Scientist: The starting design is a nanobody against the sulfurtransferase TusA from Rhodobacterales.

The target sequence is: MKDIVDARGLMCPLPVLKLGKVMRGVPVGTVVTLWADDPIAVIDIPHFCVEAGHRLVSQTDDGAHQIYVIERVTK

The starting nanobody is: QLQLVESGGGLVQAGGSLRLSCTASGSVYDTGWFRQGPGKEREFVASIAWSQFQAAYVDSVKGRFTISRDNAKNTLYLQMNSLKSEDTAVYYCAARSMSNRRGGPHWGKGTRVTVSS

Predicted starting complex, target first:
């Protein structure tokens, strides 16, 4: 199974909610990749990571969509 | 239309410090800094909420960079300490307009930071 959470086509807050559900379901230490294309997500996802205690490893945009690499650090 | 102007970039040796500023032409909601290194995709660096109580950082800059904002001046800052050659990039300010939060962020034209070893 790929560790990709595809939230393209979803408008905020849906990308954050989808990511949150996945993160609660994986063991601590799991690295998850999120894809999103809502321009607002570029700020919302980092702040969700702070609130949830997850590590934002990277966040890039390849011209087609955003790519977030996030590690679950807390329970 | 919201306009964003970055300043404070320049040439600095590794281990040095720079402070970037971004001034907006109007009131802004969420704001942040992004960067694009040579031959690389644009990446997130840091963001700060309108309330100024929540800041987020990409892992590679934590403990070295500090984001702040002065809402009275419509200005966003990035204090960059302990600079590394990997921090070389054009740095972009991004912000959402207070008057059009759903329109996505507006972007500045960038300020260049070069870190030499």
């Amino acid at each position: 199974m790929k560790d990709i959470v595809d939230a393209r086509g979803l408008m905020c807050p849906l990308p954050v909610l989808k990511l949150g559900k996945v993160m609660r379901g994986v063991p601590v230490g799991t690295v998850v990749t999120l894809w999103a294309d809502d321009p607002i997500a570029v700020i919302d996802i980092p702040h969700f990571c702070v609130e949830a205690g997850h590590r934002l490893v990277s966040q890039t945009d390849d011209g087609a969509h955003q790519i977030y690499v996030i590690e679950r650090v807390t329970k | 239309q919201l306009q964003l102007v970055e300043s404070g970039g320049g040439l600095v040796q590794a281990g040095g410090s720079l402070r970037l500023s971004c001034t907006a032409s109007g009131s802004v909601y969420d704001t942040g800094w992004f960067r694009q290194g040579p031959g690389k995709e644009r990446e997130f660096v840091a963001s700060i909420a309108w309330s100024q109580f929540q800041a987020a950082y990409v892992d590679s800059v934590k403990g070295r960079f500090t984001i702040s904002r002065d809402n009275a001046k419509n200005t966003l800052y990035l204090q960059m300490n302990s600079l590394k050659s990997e921090d070389t990039a054009v740095y972009y300010c991004a912000a959402r307009s207070m008057s059009n939060r759903r329109g996505g962020p507006h972007w500045g034209k960038g300020t260049r930071v070069t870190v030499s070893s």

How does it sit on the target?

Colleague: All the structures and outcomes here are computed, and none is measured. Numbering runs sequentially along each chain, without an antibody scheme.

Binder Arg42, Phe44 and Asp59 form backbone hydrogen bonds along a target strand, at Asp61, Gln59 and Leu56 respectively, and Asp59 also makes a salt bridge with target Arg55. On the target's helical surface, Pro39, Ile40, Val42, Ile43 and Pro46 form a nonpolar patch, met in that order by binder Pro105, Arg96, Phe34, Asp30 and Ala56. Binder Ser47 hydrogen-bonds to target His47.

Scientist: What happens with the binder mutations Gln54Thr and Arg102Met?

Colleague: Gln54 rests against target His47 and Glu51, hydrogen-bonding to the latter, while Arg102 grazes target Met11 and Ile40. The pair is predicted to be tolerated, with no real change, so the parent sequence stays. Thr54 contacts target His47 and Val50 and keeps the Glu51 bond, suggesting that its hydroxyl can replace the amide. Met102 only brushes Ile40.

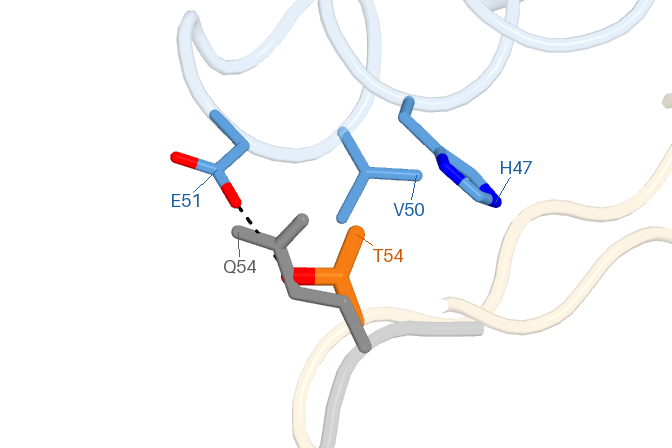
Gln54Thr is shown beside target His47, Val50 and Glu51, with the old side chain gray, the new one orange and target residues blue. Only one of the repeated predictions is pictured each time, with dashes for its possible hydrogen bonds; only those that persist from model to model count as bonds in the text.

Scientist: What about Pro105Leu?

Colleague: Pro105 lies against target Pro39. Computed binding goes up sharply, and this variant becomes the parent sequence. Leu105 reaches target Ile40 and Val42, while binder Gln54 shifts its packing from target Glu51 to Val50. The longer hydrocarbon side chain probably covers the nonpolar patch better than proline's compact ring.

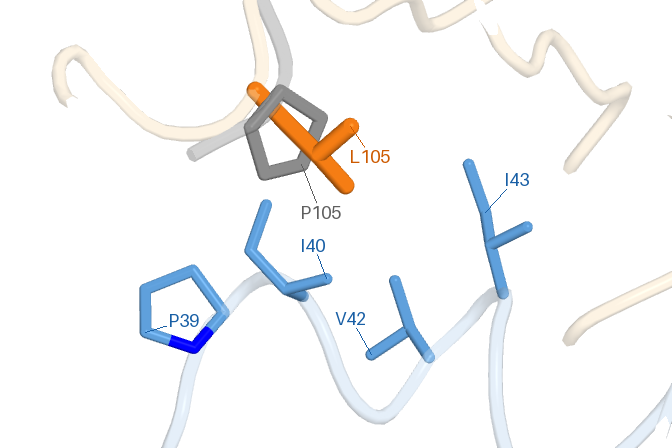
Pro105Leu is shown with target Pro39, Ile40, Val42 and Ile43.

Scientist: And Ala55Ser with Ala56Ser?

Colleague: Ala55 skims target His47 and Val50, and Ala56 nestles against target Pro46 and His47. The pair is predicted to be severely damaging. The nanobody has no reliable placement, so there are no new contacts to read. Burying a hydroxyl at position 56 may be costly, but either mutation could be responsible.

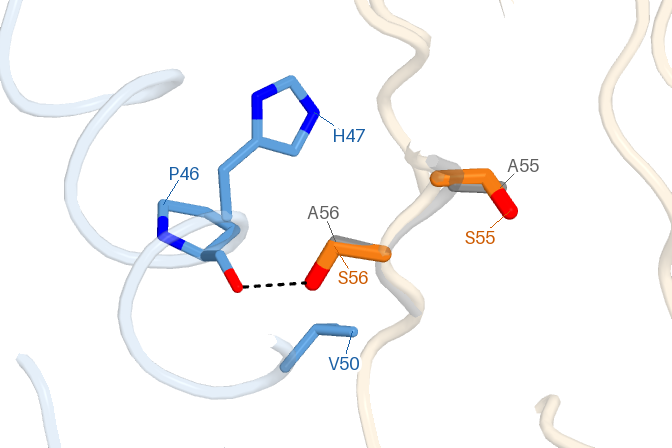
Ala55Ser and Ala56Ser are shown with target Pro46, His47 and Val50.

Scientist: How do Ala56Tyr and Leu105Phe fare?

Colleague: Ala56 meets target Pro46 and His47, and Leu105 meets target Ile40 and Val42. Computed binding goes down steeply. No dependable arrangement emerges, perhaps because one or both aromatic rings need more room than the interface offers.

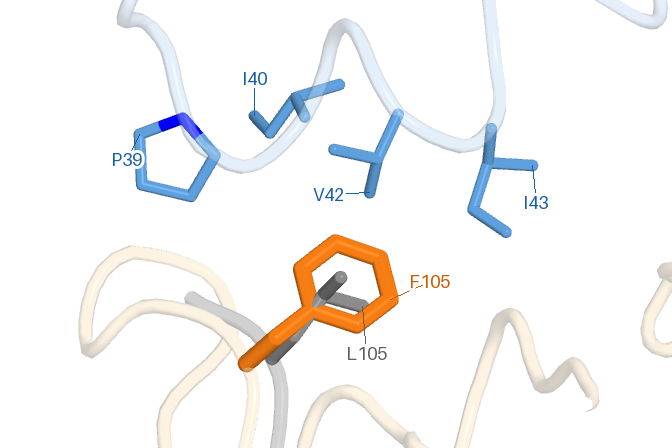
Leu105Phe is shown with target Pro39, Ile40, Val42 and Ile43.

Scientist: What does Arg96His do?

Colleague: Arg96 leans on target Ile40. The mutation is predicted to destabilize the complex greatly. His96 still touches Ile40, but hydrogen bonds disappear between binder Arg42 and target Asp61, and between binder Gln54 and target His47. In this parent sequence, the shorter side chain seems to alter how the wider interface settles.

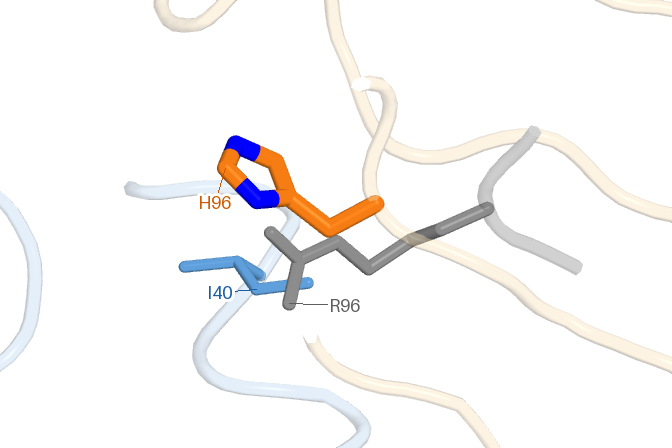
Arg96His is shown with target Ile40.

Scientist: And Ile48Val with Arg96Tyr?

Colleague: Ile48 has a glancing contact with target His47, and Arg96 sits on target Ile40. This variant is predicted to be damaging. Both new residues keep those contacts, but the nanobody shifts. It gains packing on the helical surface and loses contacts with target Asp61 and Asp62, including a backbone hydrogen bond, which looks like a poor trade.

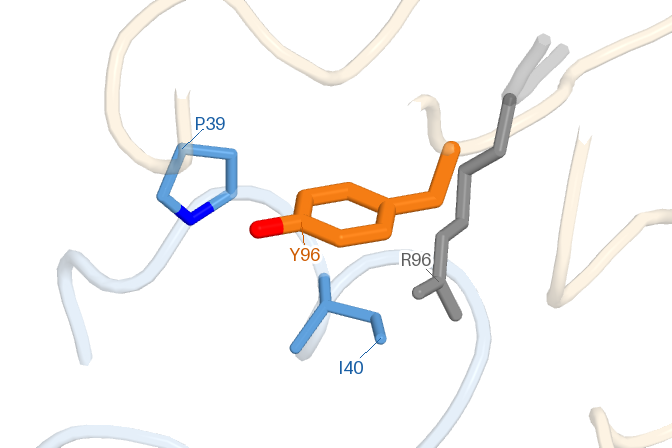
Arg96Tyr is shown with target Pro39 and Ile40.

Scientist: What about Asp30Ser?

Colleague: Asp30 touches target Ile43 and lies near the like charge of target Asp44. Computed binding goes down a long way. Ser30 keeps the Ile43 contact and removes the charge, yet binder Gln54 loses its hold on target His47 and Val50. The local contacts do not explain the drop.

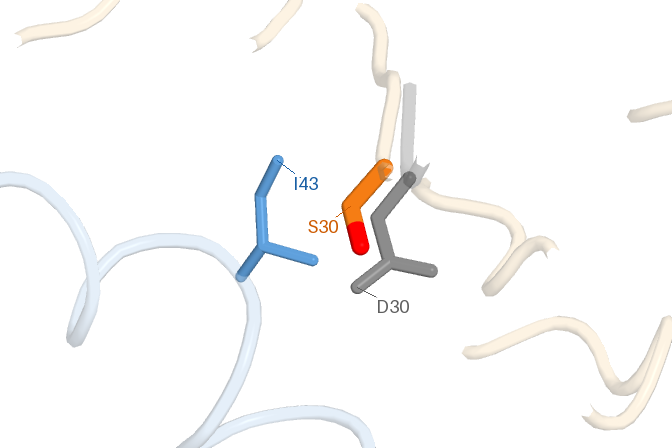
Asp30Ser is shown with target Ile43.

Scientist: How about Thr31Tyr and Ala55Gly?

Colleague: Thr31 just reaches target Ile43, and Ala55 grazes target His47 and Val50. Computed binding is essentially unchanged, and the parent sequence stays. Tyr31 and Gly55 remain marginal to the interface, which may explain the tolerance. Binder Gln54 loses the same contacts as with Asp30Ser, so that loss alone need not be costly.

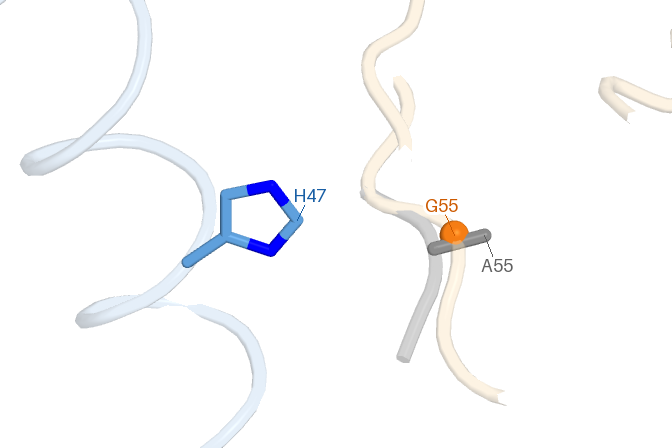
Ala55Gly is shown with target His47.

Scientist: What comes of Gln52Ser with Met98Gly?

Colleague: Neither original residue has a lasting contact with the target. The pair is predicted to be advantageous, and both mutations join the parent sequence. The new residues make no lasting contact either, although binder Glu41 gains a hydrogen bond to target Thr60. The effect may be indirect, through loop shape, and cannot be assigned to either mutation.

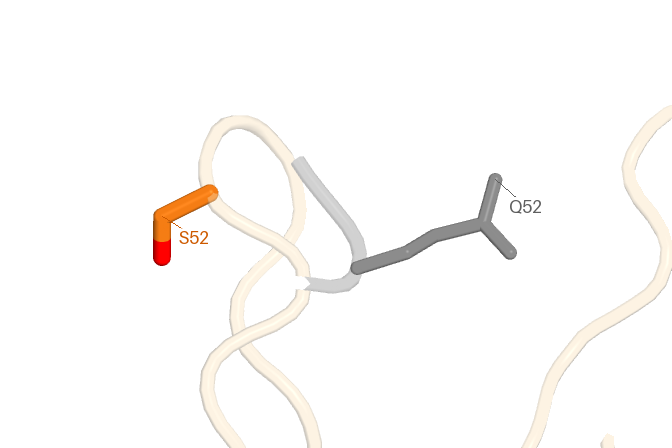
Gln52Ser is shown with the old binder laid onto the new pose and no target residue close enough to draw.

Scientist: And Asp30Trp?

Colleague: Asp30 still sits against target Ile43, near Asp44. The mutation is predicted to be very damaging. Trp30 keeps the packing and adds a hydrogen bond to target His47, while binder Glu41 loses its bond to target Thr60. Since both a small and a large replacement fare badly, aspartate may support the shape of its own loop.

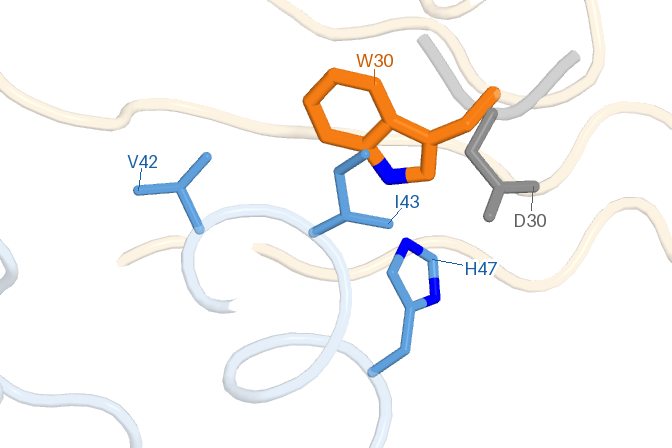
Asp30Trp is shown with target Val42, Ile43 and His47.

Scientist: What about Ala49Asp with Ala56Tyr?

Colleague: Ala49 brushes target His47, and Ala56 rests on target Pro46 and His47. Together the mutations are predicted to destabilize the complex severely, leaving no trustworthy binding geometry. Tyrosine may crowd the helix, and the new carboxylate may be repelled by target Asp44 or Glu51.

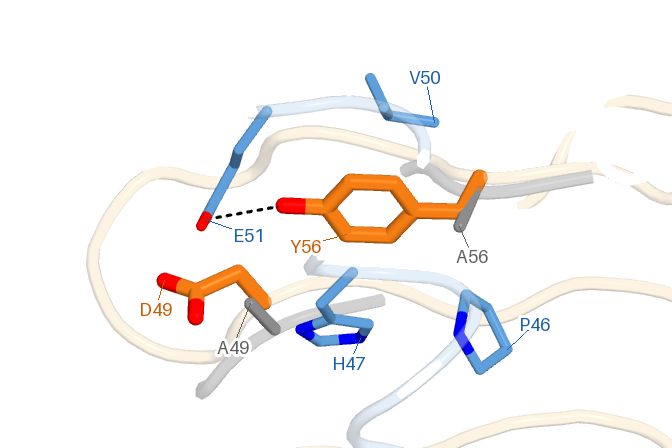
Ala49Asp and Ala56Tyr are shown with target Pro46, His47, Val50 and Glu51.

Scientist: And Ala49Arg with Arg96His?

Colleague: Ala49 lightly touches target His47, and Arg96 lies on target Ile40. Computed binding goes up, making this the parent sequence. Arg49 forms a salt bridge with target Asp44 and lies along His47, while His96 only skims target Pro39 and Ile43. Binder Arg101 now meets target Ile40, and binder Arg102 pairs with target Asp38. Arg96His alone is predicted to be damaging in an earlier parent sequence, so Arg49's charge pairing plausibly offsets or alters its effect.

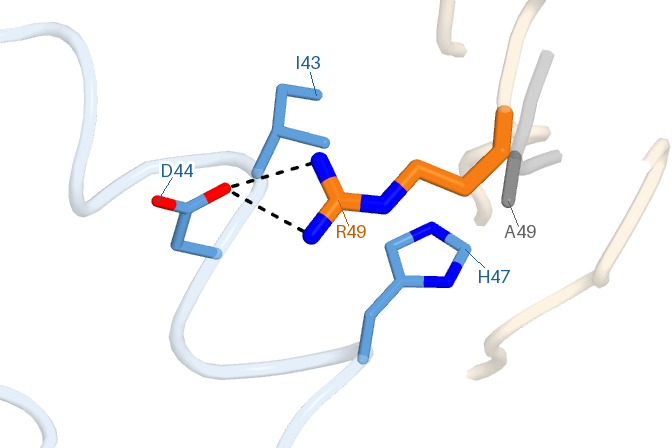
Ala49Arg is shown with target Ile43, Asp44 and His47.

Scientist: What does Ala56Met do?

Colleague: The alanine's methyl group sits against target Pro46 and His47. A large loss of stability is predicted for the complex. Met56 reaches target Pro46, Val50 and Leu56, but binder Gln54 lets go of target His47. The extra bulk probably disturbs the neighbouring fit.

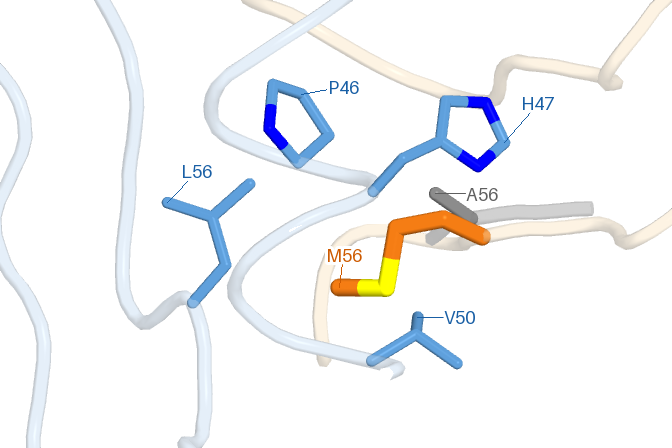
Ala56Met is shown with target Pro46, His47, Val50 and Leu56.

Scientist: How about Gln54Lys with Ala56Tyr?

Colleague: Gln54 hydrogen-bonds to target His47 and touches Val50, while Ala56 contacts target Pro46 and His47. Computed binding goes down heavily, and the nanobody's position becomes uncertain. Crowding at position 56 is a likely cause, though the lysine may contribute.

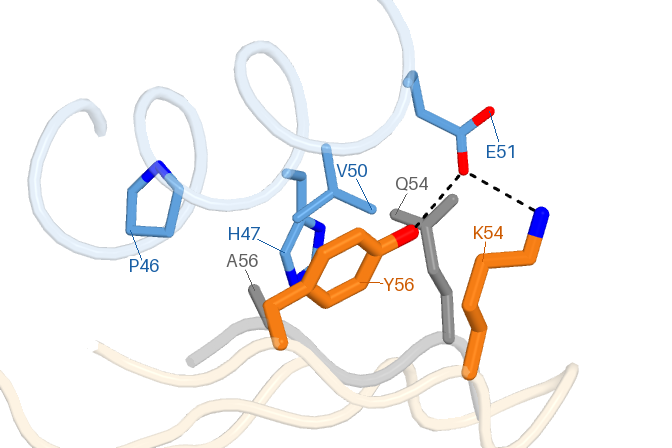
Gln54Lys and Ala56Tyr are shown with target Pro46, His47, Val50 and Glu51.

Scientist: And Ala56Val?

Colleague: This replaces the same methyl group against target Pro46 and His47, and is predicted to be highly damaging. Val56 keeps both contacts and adds target Val50, but binder Arg49 switches its salt bridge from target Asp44 to Glu51, and binder Asp30 and Ser47 leave target Ile43. Even a small branched side chain seems enough to unseat the interface.

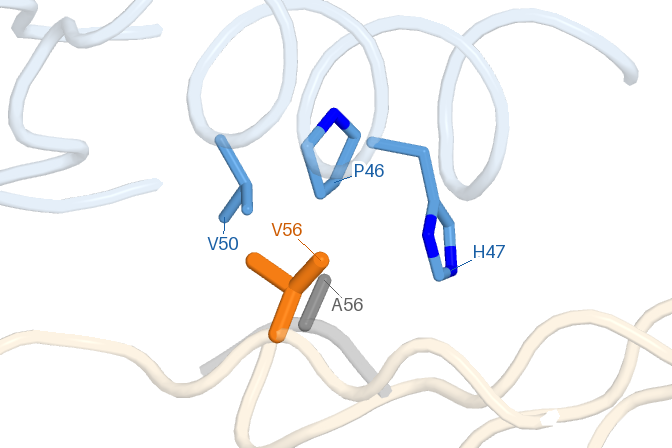
Ala56Val is shown with target Pro46, His47 and Val50.

Scientist: What happens with Gly104Leu?

Colleague: Gly104 makes faint contact with target Pro39. Computed binding goes down. Leu104 finds no steady partner, and binder Arg102 loses its salt bridge with target Asp38. Glycine's backbone flexibility may help the loop position that arginine.

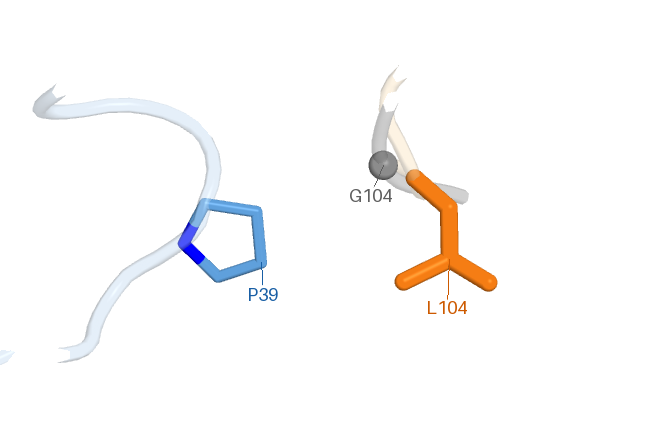
Gly104Leu is shown with target Pro39.

Scientist: What about Arg49Ser?

Colleague: Arg49 pairs with target Asp44 and rests on target His47. The mutation is predicted to destabilize the complex strongly. Ser49 only grazes His47, and binder Arg102 also loses target Asp38 and Ile40. This single change supports the inference that arginine's reach and charge matter here.

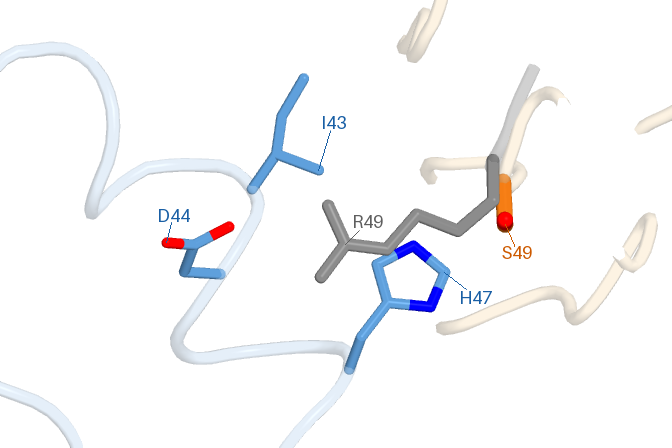
Arg49Ser is shown with target Ile43, Asp44 and His47.

Scientist: And Ser47Thr with Ala56Leu?

Colleague: Binder Ser47 touches target Ile43 and hydrogen-bonds to target His47, and Ala56 abuts target Pro46 and His47. The variant is predicted to be very damaging, with no convincing placement on the target. Both mutations add bulk beside His47, so either could cause crowding.

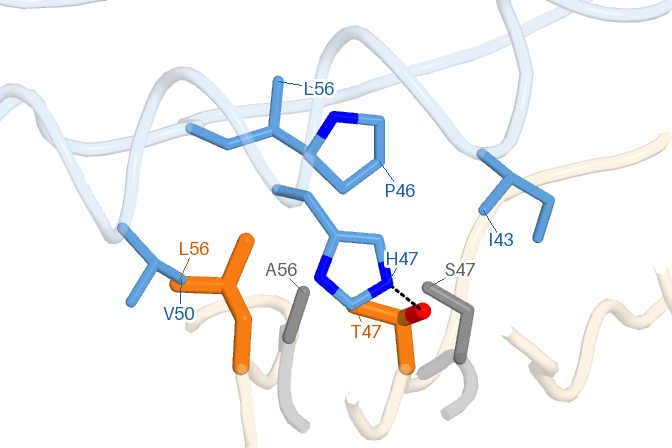
Ser47Thr and Ala56Leu are shown with target Ile43, Pro46, His47, Val50 and Leu56.

Scientist: How do Ala56Tyr and His96Ile fare?

Colleague: Ala56 sits on target Pro46 and His47, and His96 skims target Pro39 and Ile43. Computed binding goes down sharply. Tyr56 contacts target His47 and Val50, and Ile96 contacts target Ile40 and Ile43. However, binder Arg42 loses its backbone bond to target Asp61, and binder Arg49 its salt bridge to target Asp44. The added nonpolar packing apparently cannot compensate.

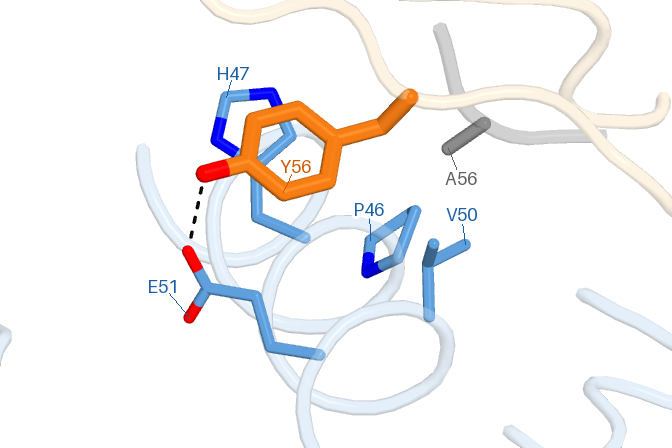
Ala56Tyr is shown with target Pro46, His47, Val50 and Glu51.

Scientist: Which design is best overall?

Colleague: It is the variant carrying Ala49Arg, Gln52Ser, Arg96His, Met98Gly and Pro105Leu. Its computed binding is far above that of the start, and its interface is confidently predicted.

Its sequence is: QLQLVESGGGLVQAGGSLRLSCTASGSVYDTGWFRQGPGKEREFVASIRWSSFQAAYVDSVKGRFTISRDNAKNTLYLQMNSLKSEDTAVYYCAAHSGSNRRGGLHWGKGTRVTVSS

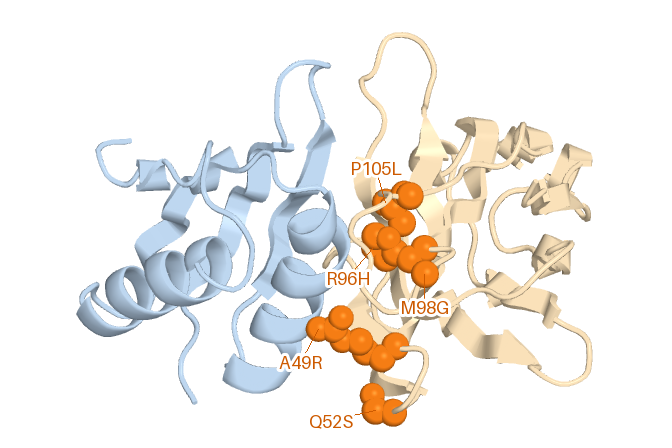
The whole final complex is shown with the target pale blue, the binder pale orange and the side chains that differ from the start as orange spheres.

Scientist: So what does this target want from a binder?

Colleague: The predictions favor keeping the backbone bonds from binder Arg42, Phe44 and Asp59 to the target strand, along with nonpolar cover for the helical surface. That comes from binder Phe34 and Leu105 on target Val42, and binder Phe44 on target Pro46.

They also favor long, positive side chains facing the target's acids, with binder Arg49 and Arg101 at Asp44 and binder Arg102 at Asp38. Small or neutral polar residues at binder positions 47 and 54 supply hydrogen bonds around target His47.

Within the binder, they favor keeping Asp30 and Gly104, and using His96 only alongside Arg49. Above all, they favor alanine at position 56, against target Pro46 and His47. Bulk there is best avoided, because the contacts it adds appear to cost the fit of the surrounding interface.